# Side-chain replacements in a minibinder against UPF0237 protein SSUBM407_0266

The target was the bacterial UPF0237 protein SSUBM407_0266.

Target sequence: MKAIVTVVGKDKSGIVAGVATKIAELGLNIDDISQTVLDEYFTMMAVVSSDEKKDFTKLRAELEAYGQALNVKINIQSAAIFDAMHNL

Starting binder sequence: SPLLTIDAVIAGYSPEDQPIIKILFATFKKLFRLLRPGMEDIPGETDEELDARSARYLSYNLRATGFFKPQ

Computed backbone of the complex, before any changes:
Amino acid sequence: MKAIVTVVGKDKSGIVAGVATKIAELGLNIDDISQTVLDEYFTMMAVVSSDEKKDFTKLRAELEAYGQALNVKINIQSAAIFDAMHNL
Amino acid sequence: SPLLTIDAVIAGYSPEDQPIIKILFATFKKLFRLLRPGMEDIPGETDEELDARSARYLSYNLRATGFFKPQ
Repeated sequence: MKAIVTVVGKDKSGIVAGVATKIAELGLNIDDISQTVLDEYFTMMAVVSSDEKKDFTKLRAELEAYGQALNVKINIQSAAIFDAMHNL
Repeated sequence: SPLLTIDAVIAGYSPEDQPIIKILFATFKKLFRLLRPGMEDIPGETDEELDARSARYLSYNLRATGFFKPQ
């Protein structure tokens, strides 16, 4: 499975390391990661994967709760959502 | 017909959120081609076509995250 993790917030100190650690704890590999900063805003995205099927409702809830602890917004979406962009 | 631009995607959100979404576009453009088979580089694709394709995928992800409320 593949997914994208999206992080938005204002405090980048330790956020990349913390999110990467949480992703690993959830049994996900980071295939690529990128961040961009403008003024005080921090954004990060990671492409993550697993050889195992994952419950995205549970993953999303865990990452969102972790984001609240870091005072940032965190979301995970299955890459399969992009299949719905095709009408066939 | 005209290609979807990142400016058109961003314009669907509040002015307060638009700078953040522009940052996310730059980040997403670097990564989205890794997400699924068929999202890789397209032979002959122009920079403008790549921008439009990545903006379409970003628009869908933005809605799915729920981080920003569209107009």

All structures and binding effects described here were computed, and none was measured.

## 1. Arg36His, Arg56Pro and Phe67His

For this binder, Arg36His, Arg56Pro and Phe67His together were predicted to hinder binding. Binder loop residue Phe67 had lain against target Thr6, Val8, Lys73, Ile74 and Asn75; histidine reached only Val8 and Lys73. His36 exchanged a salt bridge to target Asp83 for a hydrogen bond, and Pro56, a likely strain on binder helix 3, scarcely reached target Met85. Any of these could have contributed. The start remained the running best.

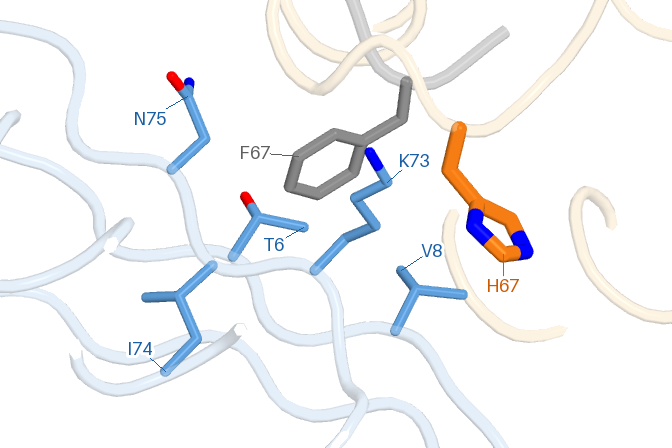
Phe67His, with the old side chain in gray, the new in orange, and target Thr6, Val8, Lys73, Ile74 and Asn75 in blue. Each close-up shows one of several predicted models, with close polar atoms joined by dashes; a bond that most other predictions lack is treated as absent in the text.

## 2. Leu24Ala, Ala64Ile and Phe67Asn

Consider Leu24Ala, Ala64Ile and Phe67Asn, which greatly worsened predicted binding and were discarded. The complex could not be modelled reliably, so only the old contacts offered clues. Leu24, in binder helix 2, had covered target Val8, Thr43 and Met45, while binder Ala64 had met target Gln77. Shrinking both Leu24 and Phe67 plausibly removed too much hydrophobic surface.

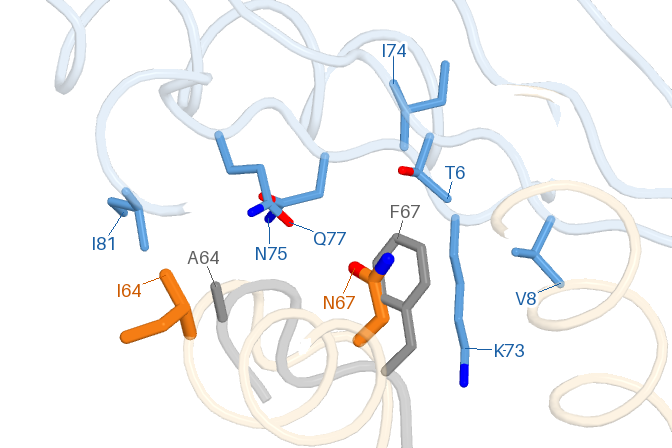
Phe67Asn and Ala64Ile, with target residues including Thr6, Val8, Asn75 and Gln77.

## 3. Ile23Asn, Leu24Arg and Leu35Gly

Ile23Asn, Leu24Arg and Leu35Gly were evaluated next. This binder was predicted to bind far more weakly than the running best and was dropped. No trustworthy bound arrangement emerged. Binder Ile23 had rested on target Thr36, Leu38 and Thr43, and binder Leu35 on target Ile4, Val47, Ala79 and Phe82. Polar, charged or absent side chains probably suited these largely nonpolar surfaces poorly.

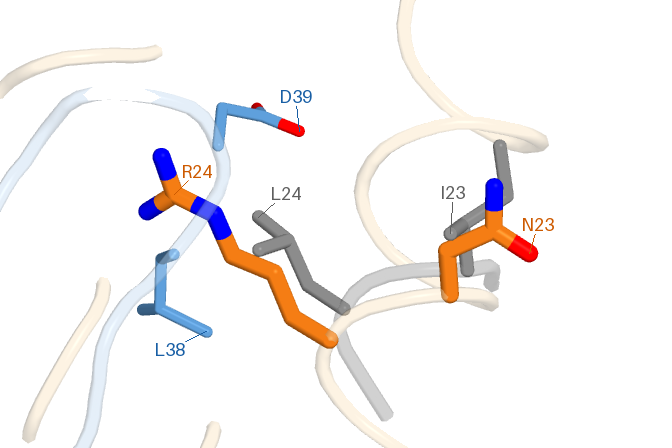
Leu24Arg and Ile23Asn, with target Leu38 and Asp39 and the old binder laid onto the new pose.

## 4. Asn61Leu

Against the target, the Asn61Leu variant was predicted to perform far better than the running best. In binder helix 3, Asn61 had hydrogen-bonded to target Thr6 and touched Phe82. Leucine instead packed against target Ile4 and Gln77. Burying an amide costs favorable interactions with water, so a similarly sized hydrocarbon probably fitted this site better despite the lost hydrogen bond. This variant became the running best.

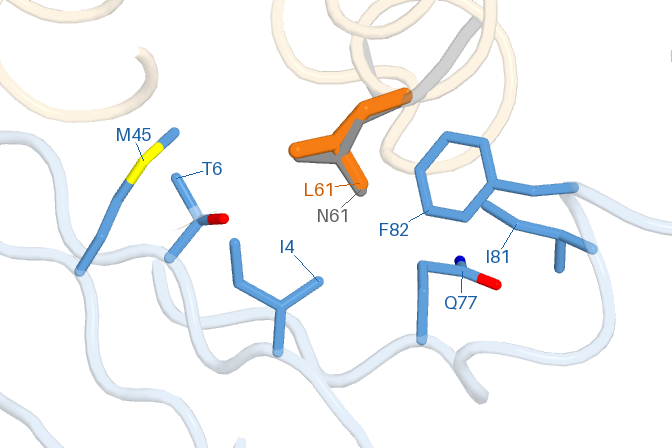
Asn61Leu, with target Ile4, Thr6, Met45, Gln77, Ile81 and Phe82.

## 5. Thr27Pro, Lys30Arg and Arg36Val

For this binder, Thr27Pro, Lys30Arg and Arg36Val together were predicted to be roughly binding-neutral. In binder helix 2, Pro27 lost a hydrogen bond to target Thr36, while Arg30 gained a salt bridge to target Asp32 and a hydrogen bond to the Ile33 backbone. Binder Val36 gave up the salt bridge to target Asp83. Gains and losses may have cancelled, and none of the replacements was kept.

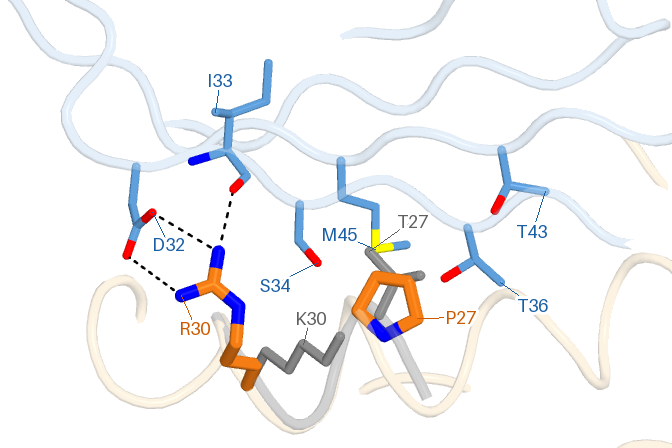
Thr27Pro and Lys30Arg, with target residues including Asp32, Ile33, Thr36 and Met45.

## 6. Arg36Ile, Met39Leu and Tyr57Ile

Consider Arg36Ile, Met39Leu and Tyr57Ile, which worsened predicted binding and were set aside. Binder Ile36 still touched target Phe82 but could not pair with Asp83. Binder Met39, in the loop, and Tyr57, in helix 3, had also touched Phe82, and neither successor did. Thinner coverage of that aromatic ring was one possible cause.

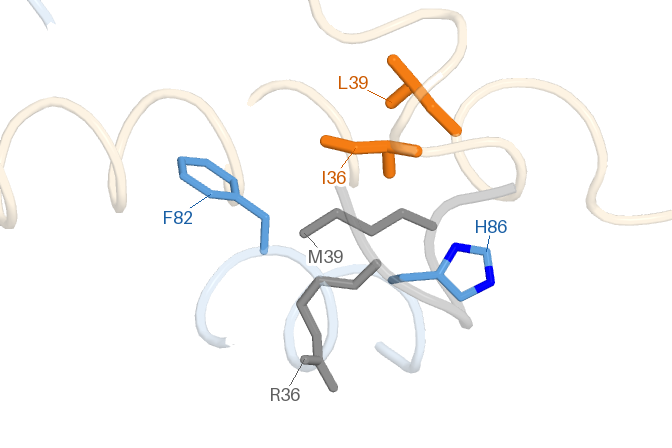
Arg36Ile and Met39Leu, with target Phe82 and His86 and the old binder superimposed on the new pose.

## 7. Ile23Arg, Leu35Met and Ala64Val

Ile23Arg, Leu35Met and Ala64Val were evaluated together. This binder was expected to bind far more weakly than the running best and was dropped. Its placement was too uncertain to yield new contacts. Binder Arg23 put a charge where isoleucine had met target Leu38, and Val64 put a beta-branched residue, less suited to helices than alanine, where the binder had met target Gln77. Neither effect could be separated from that of Leu35Met.

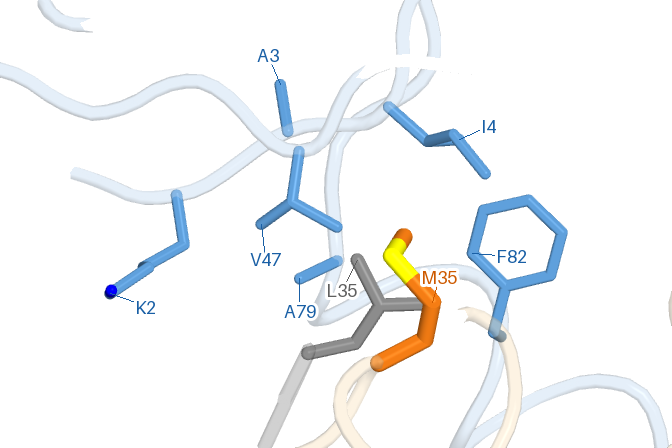
Leu35Met, with target residues including Ile4, Val47, Ala79 and Phe82.

## 8. Leu34His, Tyr57Lys and Phe67Met

Against the target, the variant with Leu34His, Tyr57Lys and Phe67Met was predicted to perform worse than the running best, which stayed in place. Binder loop residue His34 hydrogen-bonded to target Asp32 but lost leucine's contact with Val47. Binder Lys57 still reached target Phe82 and Met85, whereas Met67 no longer met target Val8 or Ile74. A flexible chain may have covered those strands less well than a flat ring.

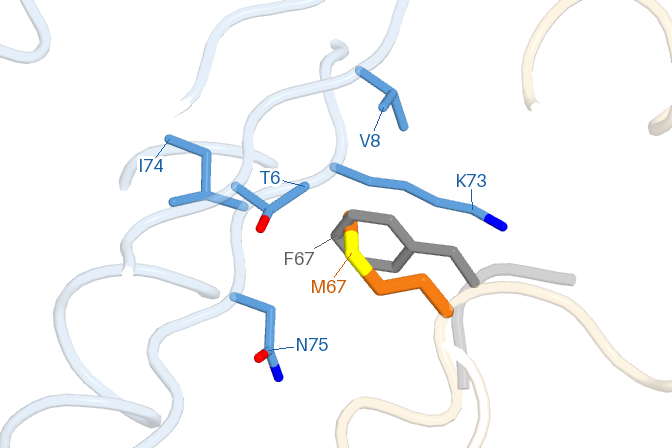
Phe67Met, with target Thr6, Val8, Lys73, Ile74 and Asn75.

## 9. Leu34His, Tyr57Lys and Ala64Lys

For this binder, Leu34His, Tyr57Lys and Ala64Lys hindered modelled binding and were not kept. Binder His34 only grazed target Asp32, and Lys57 hydrogen-bonded to the backbone of target Phe82 but left Met85. Binder Lys64 kept its backbone hydrogen bond to target Gln77 and added contact with Ile81. The added contacts apparently did not offset the lost packing.

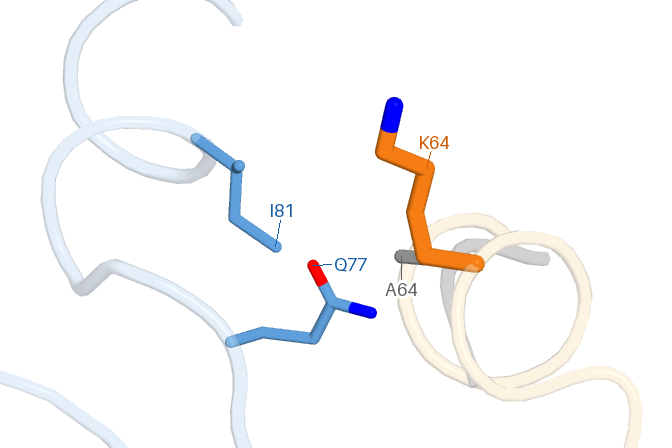
Ala64Lys, with target Gln77 and Ile81.

## 10. Tyr57Arg

Consider Tyr57Arg, which worsened predicted binding by itself and was discarded. Arginine touched target Phe82 and Met85 just as tyrosine had, so its own contacts did not explain the result. Binder Arg36 and Tyr60, however, both lost contact with Phe82, suggesting that the long, charged side chain disturbed nearby packing.

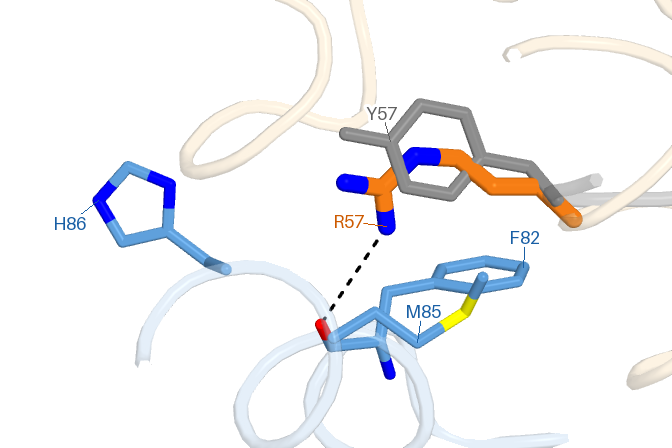
Tyr57Arg, with target Phe82, Met85 and His86.

## 11. Ala55Leu, Tyr57Val and Tyr60Ala

Ala55Leu, Tyr57Val and Tyr60Ala, all in binder helix 3, were evaluated. This binder was predicted to bind more weakly than the running best and was dropped. Position 55 made no lasting target contact before or after. Val57 still met target Phe82 and Met85, but Ala60 kept only Met85 of that pair. Exchanging both rings for small side chains probably left the target helix less well covered.

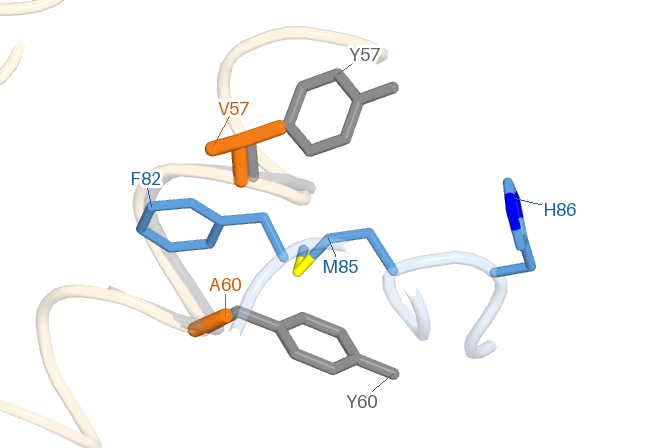
Tyr60Ala and Tyr57Val, with target Phe82, Met85 and His86.

## 12. Leu58Phe

Against the target, the Leu58Phe variant was predicted to perform about on par with the running best. At this position in binder helix 3, leucine and phenylalanine alike only brushed target Met45. The larger ring seemingly added little useful packing, and the running best was unchanged.

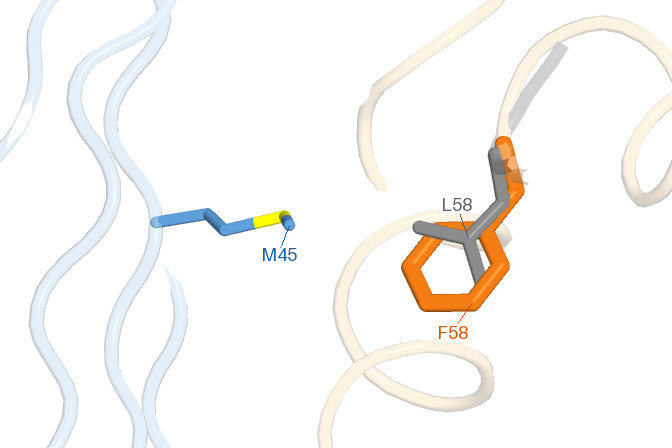
Leu58Phe, with target Met45.

## 13. Tyr60Ile

For this binder, Tyr60Ile was computed to be roughly binding-neutral. Isoleucine preserved tyrosine's contacts with target Phe82 and Met85 and also reached Ile81. An aliphatic side chain thus appeared to serve this hydrophobic helix face about as well as an aromatic one. The running best stayed as it was.

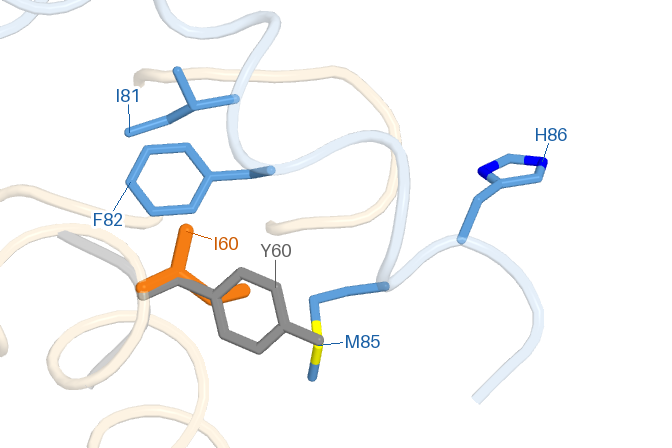
Tyr60Ile, with target Ile81, Phe82, Met85 and His86.

## 14. Leu34His, Leu35Met and Arg56Glu

Consider Leu34His, Leu35Met and Arg56Glu, which worsened predicted binding and were not adopted. Binder His34 again traded target Val47 for a hydrogen bond to Asp32, Met35 lost target Ala79, and Glu56 still touched target Met85 despite the reversed charge. Every variant containing His34 had fared worse, hinting that leucine suited the site better, though Leu34His was never isolated.

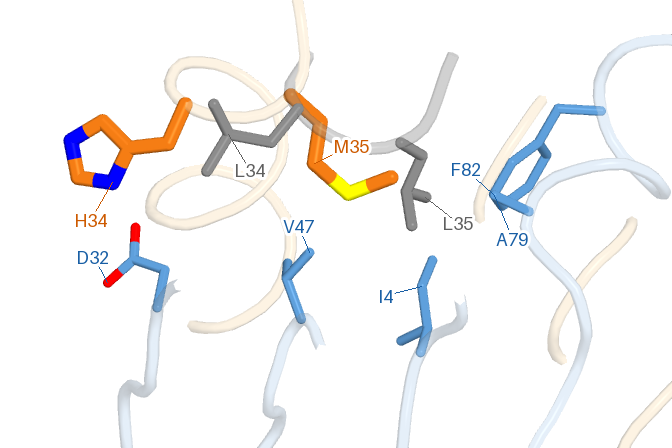
Leu35Met and Leu34His, with target Ile4, Asp32, Val47, Ala79 and Phe82 and the old binder overlaid on the new pose.

## 15. Phe32Pro, Arg36Ile and Tyr60Ile

Phe32Pro, Arg36Ile and Tyr60Ile were evaluated together. This binder was predicted to bind more strongly than the running best and took its place. Binder Pro32 touched target Asp32, where phenylalanine had made no stable contact. Ile36 kept target Phe82 without the Asp83 salt bridge, Ile60 added target Ile81, and binder Thr27 gained hydrogen bonds to target Ser34 and Thr43. Proline may have reshaped the loop favorably, but no variant tested it alone.

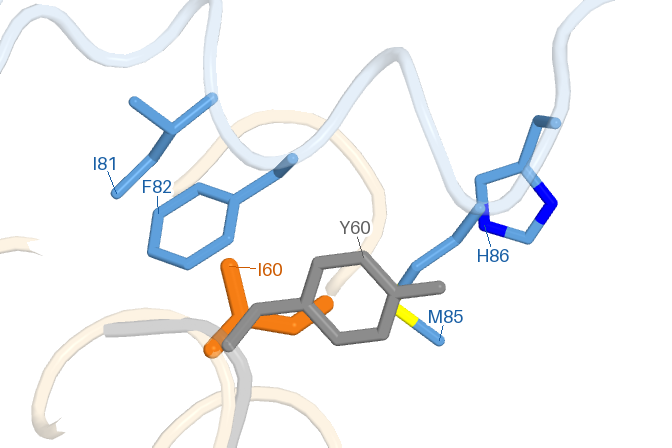
Tyr60Ile, with target Ile81, Phe82, Met85 and His86.

## 16. Pro19Lys, Tyr57Gly and Leu58Phe

Against the target, the variant with Pro19Lys, Tyr57Gly and Leu58Phe was predicted to perform better than the running best, and all three replacements were carried forward. Lys19, in binder helix 2, made no persistent target contact, but nearby Glu16 gained a hydrogen bond to target Tyr41. Binder Gly57 largely gave up target Phe82 and Met85 and lost a hydrogen bond to His86, while Phe58 now settled on target Met45.

Leu58Phe alone had been neutral, and all earlier variants replacing Tyr57 had fared worse. Removing that side chain may have let helix 3 sit differently in this altered binder, though credit belonged only to the combination.

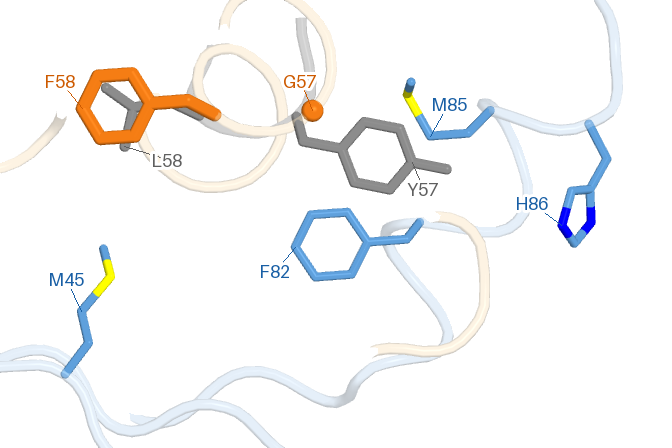
Tyr57Gly and Leu58Phe, with target Met45, Phe82, Met85 and His86.

## 17. Ile20Met, Ile36Met and Pro37Tyr

For this binder, Ile20Met, Ile36Met and Pro37Tyr were predicted to hinder binding and were discarded. Met20, in binder helix 2, added target Val8 to its Tyr41 contact, and binder Met36 added target Ile4. Binder Tyr37 met target Phe82 instead of Lys2 and Ala79, while binder Phe28 lost Phe82. These mixed contacts gave no clear explanation, although losing proline might have loosened the loop.

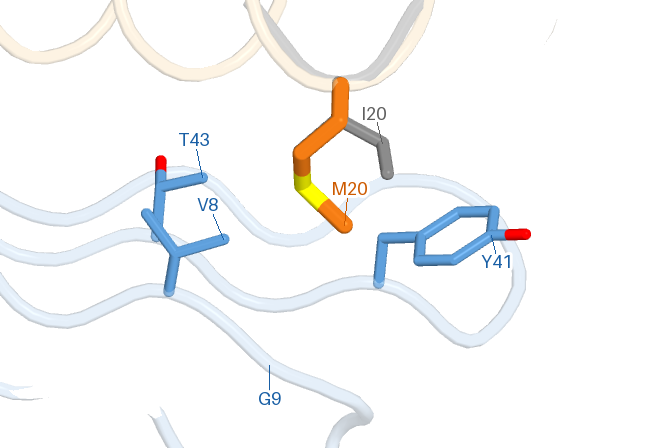
Ile20Met, with target Val8, Gly9, Tyr41 and Thr43.

## 18. Lys30His, Arg56Met and Phe58Ser

Consider Lys30His, Arg56Met and Phe58Ser, which worsened predicted binding and were not kept. Binder Lys30 had hydrogen-bonded to target Thr36 and the Gln35 backbone, and the shorter histidine made neither bond. Binder Met56 kept target Met85 but lost Leu88, and small, polar Ser58 lost target Met45. Both polar and hydrophobic losses probably contributed.

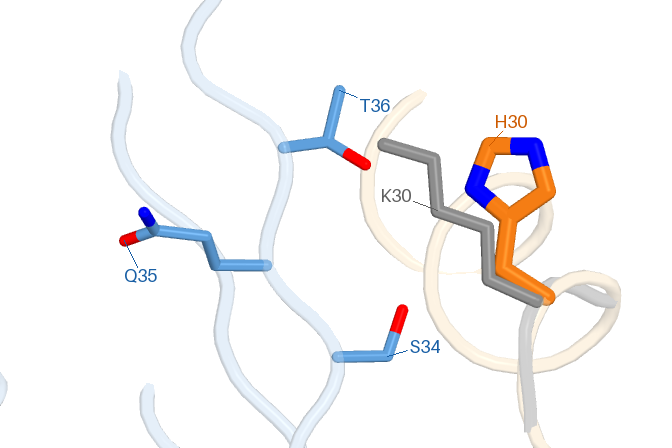
Lys30His, with target Ser34, Gln35 and Thr36.

## What this target wants from a binder

The overall best was variant 16, predicted to bind far better than the start. It carried Pro19Lys, Phe32Pro, Arg36Ile, Tyr57Gly, Leu58Phe, Tyr60Ile and Asn61Leu, and its interface was modelled with confidence.

Final binder sequence: SPLLTIDAVIAGYSPEDQKIIKILFATFKKLPRLLIPGMEDIPGETDEELDARSARGFSILLRATGFFKPQ

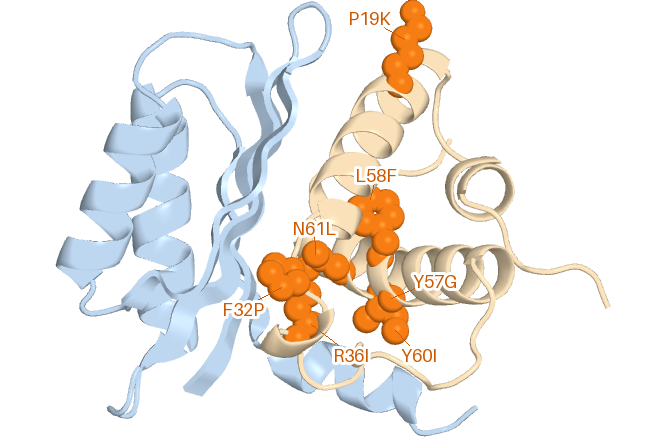
The whole final complex, with the target in pale blue, the binder in pale orange, and side chains that differ from the start as orange spheres.

The predictions favored hydrophobic coverage of the target's strands and adjoining helix. The clearest evidence was for leucine at binder position 61, which finally lay against target Met45, Gln77, Ile81 and Phe82. Aliphatic Ile23, Leu24, Leu31 and Leu35 of the binder covered the strands, its Phe28 and Phe58 met target Met45, and its Phe67 ring spanned target Thr6, Val8 and Lys73 to Asn75. Support for these residues came from contacts and combined replacements, so it was less direct.

At binder position 60, tyrosine and isoleucine served about equally, and the salt bridge from position 36 appeared dispensable. The favored design kept polar side chains where they had partners, with binder Thr27 and Lys30 hydrogen-bonding around target Thr36, and binder Glu16 to target Tyr41.

The predictions most disfavored combinations that put small, polar or charged residues at binder positions 23 or 24. They also went against combinations replacing Phe67, Leu35 or Leu34, and against arginine at 57, where glycine was favored only alongside other replacements. Overall, they favored preserving nonpolar packing over trading it for an extra hydrogen bond.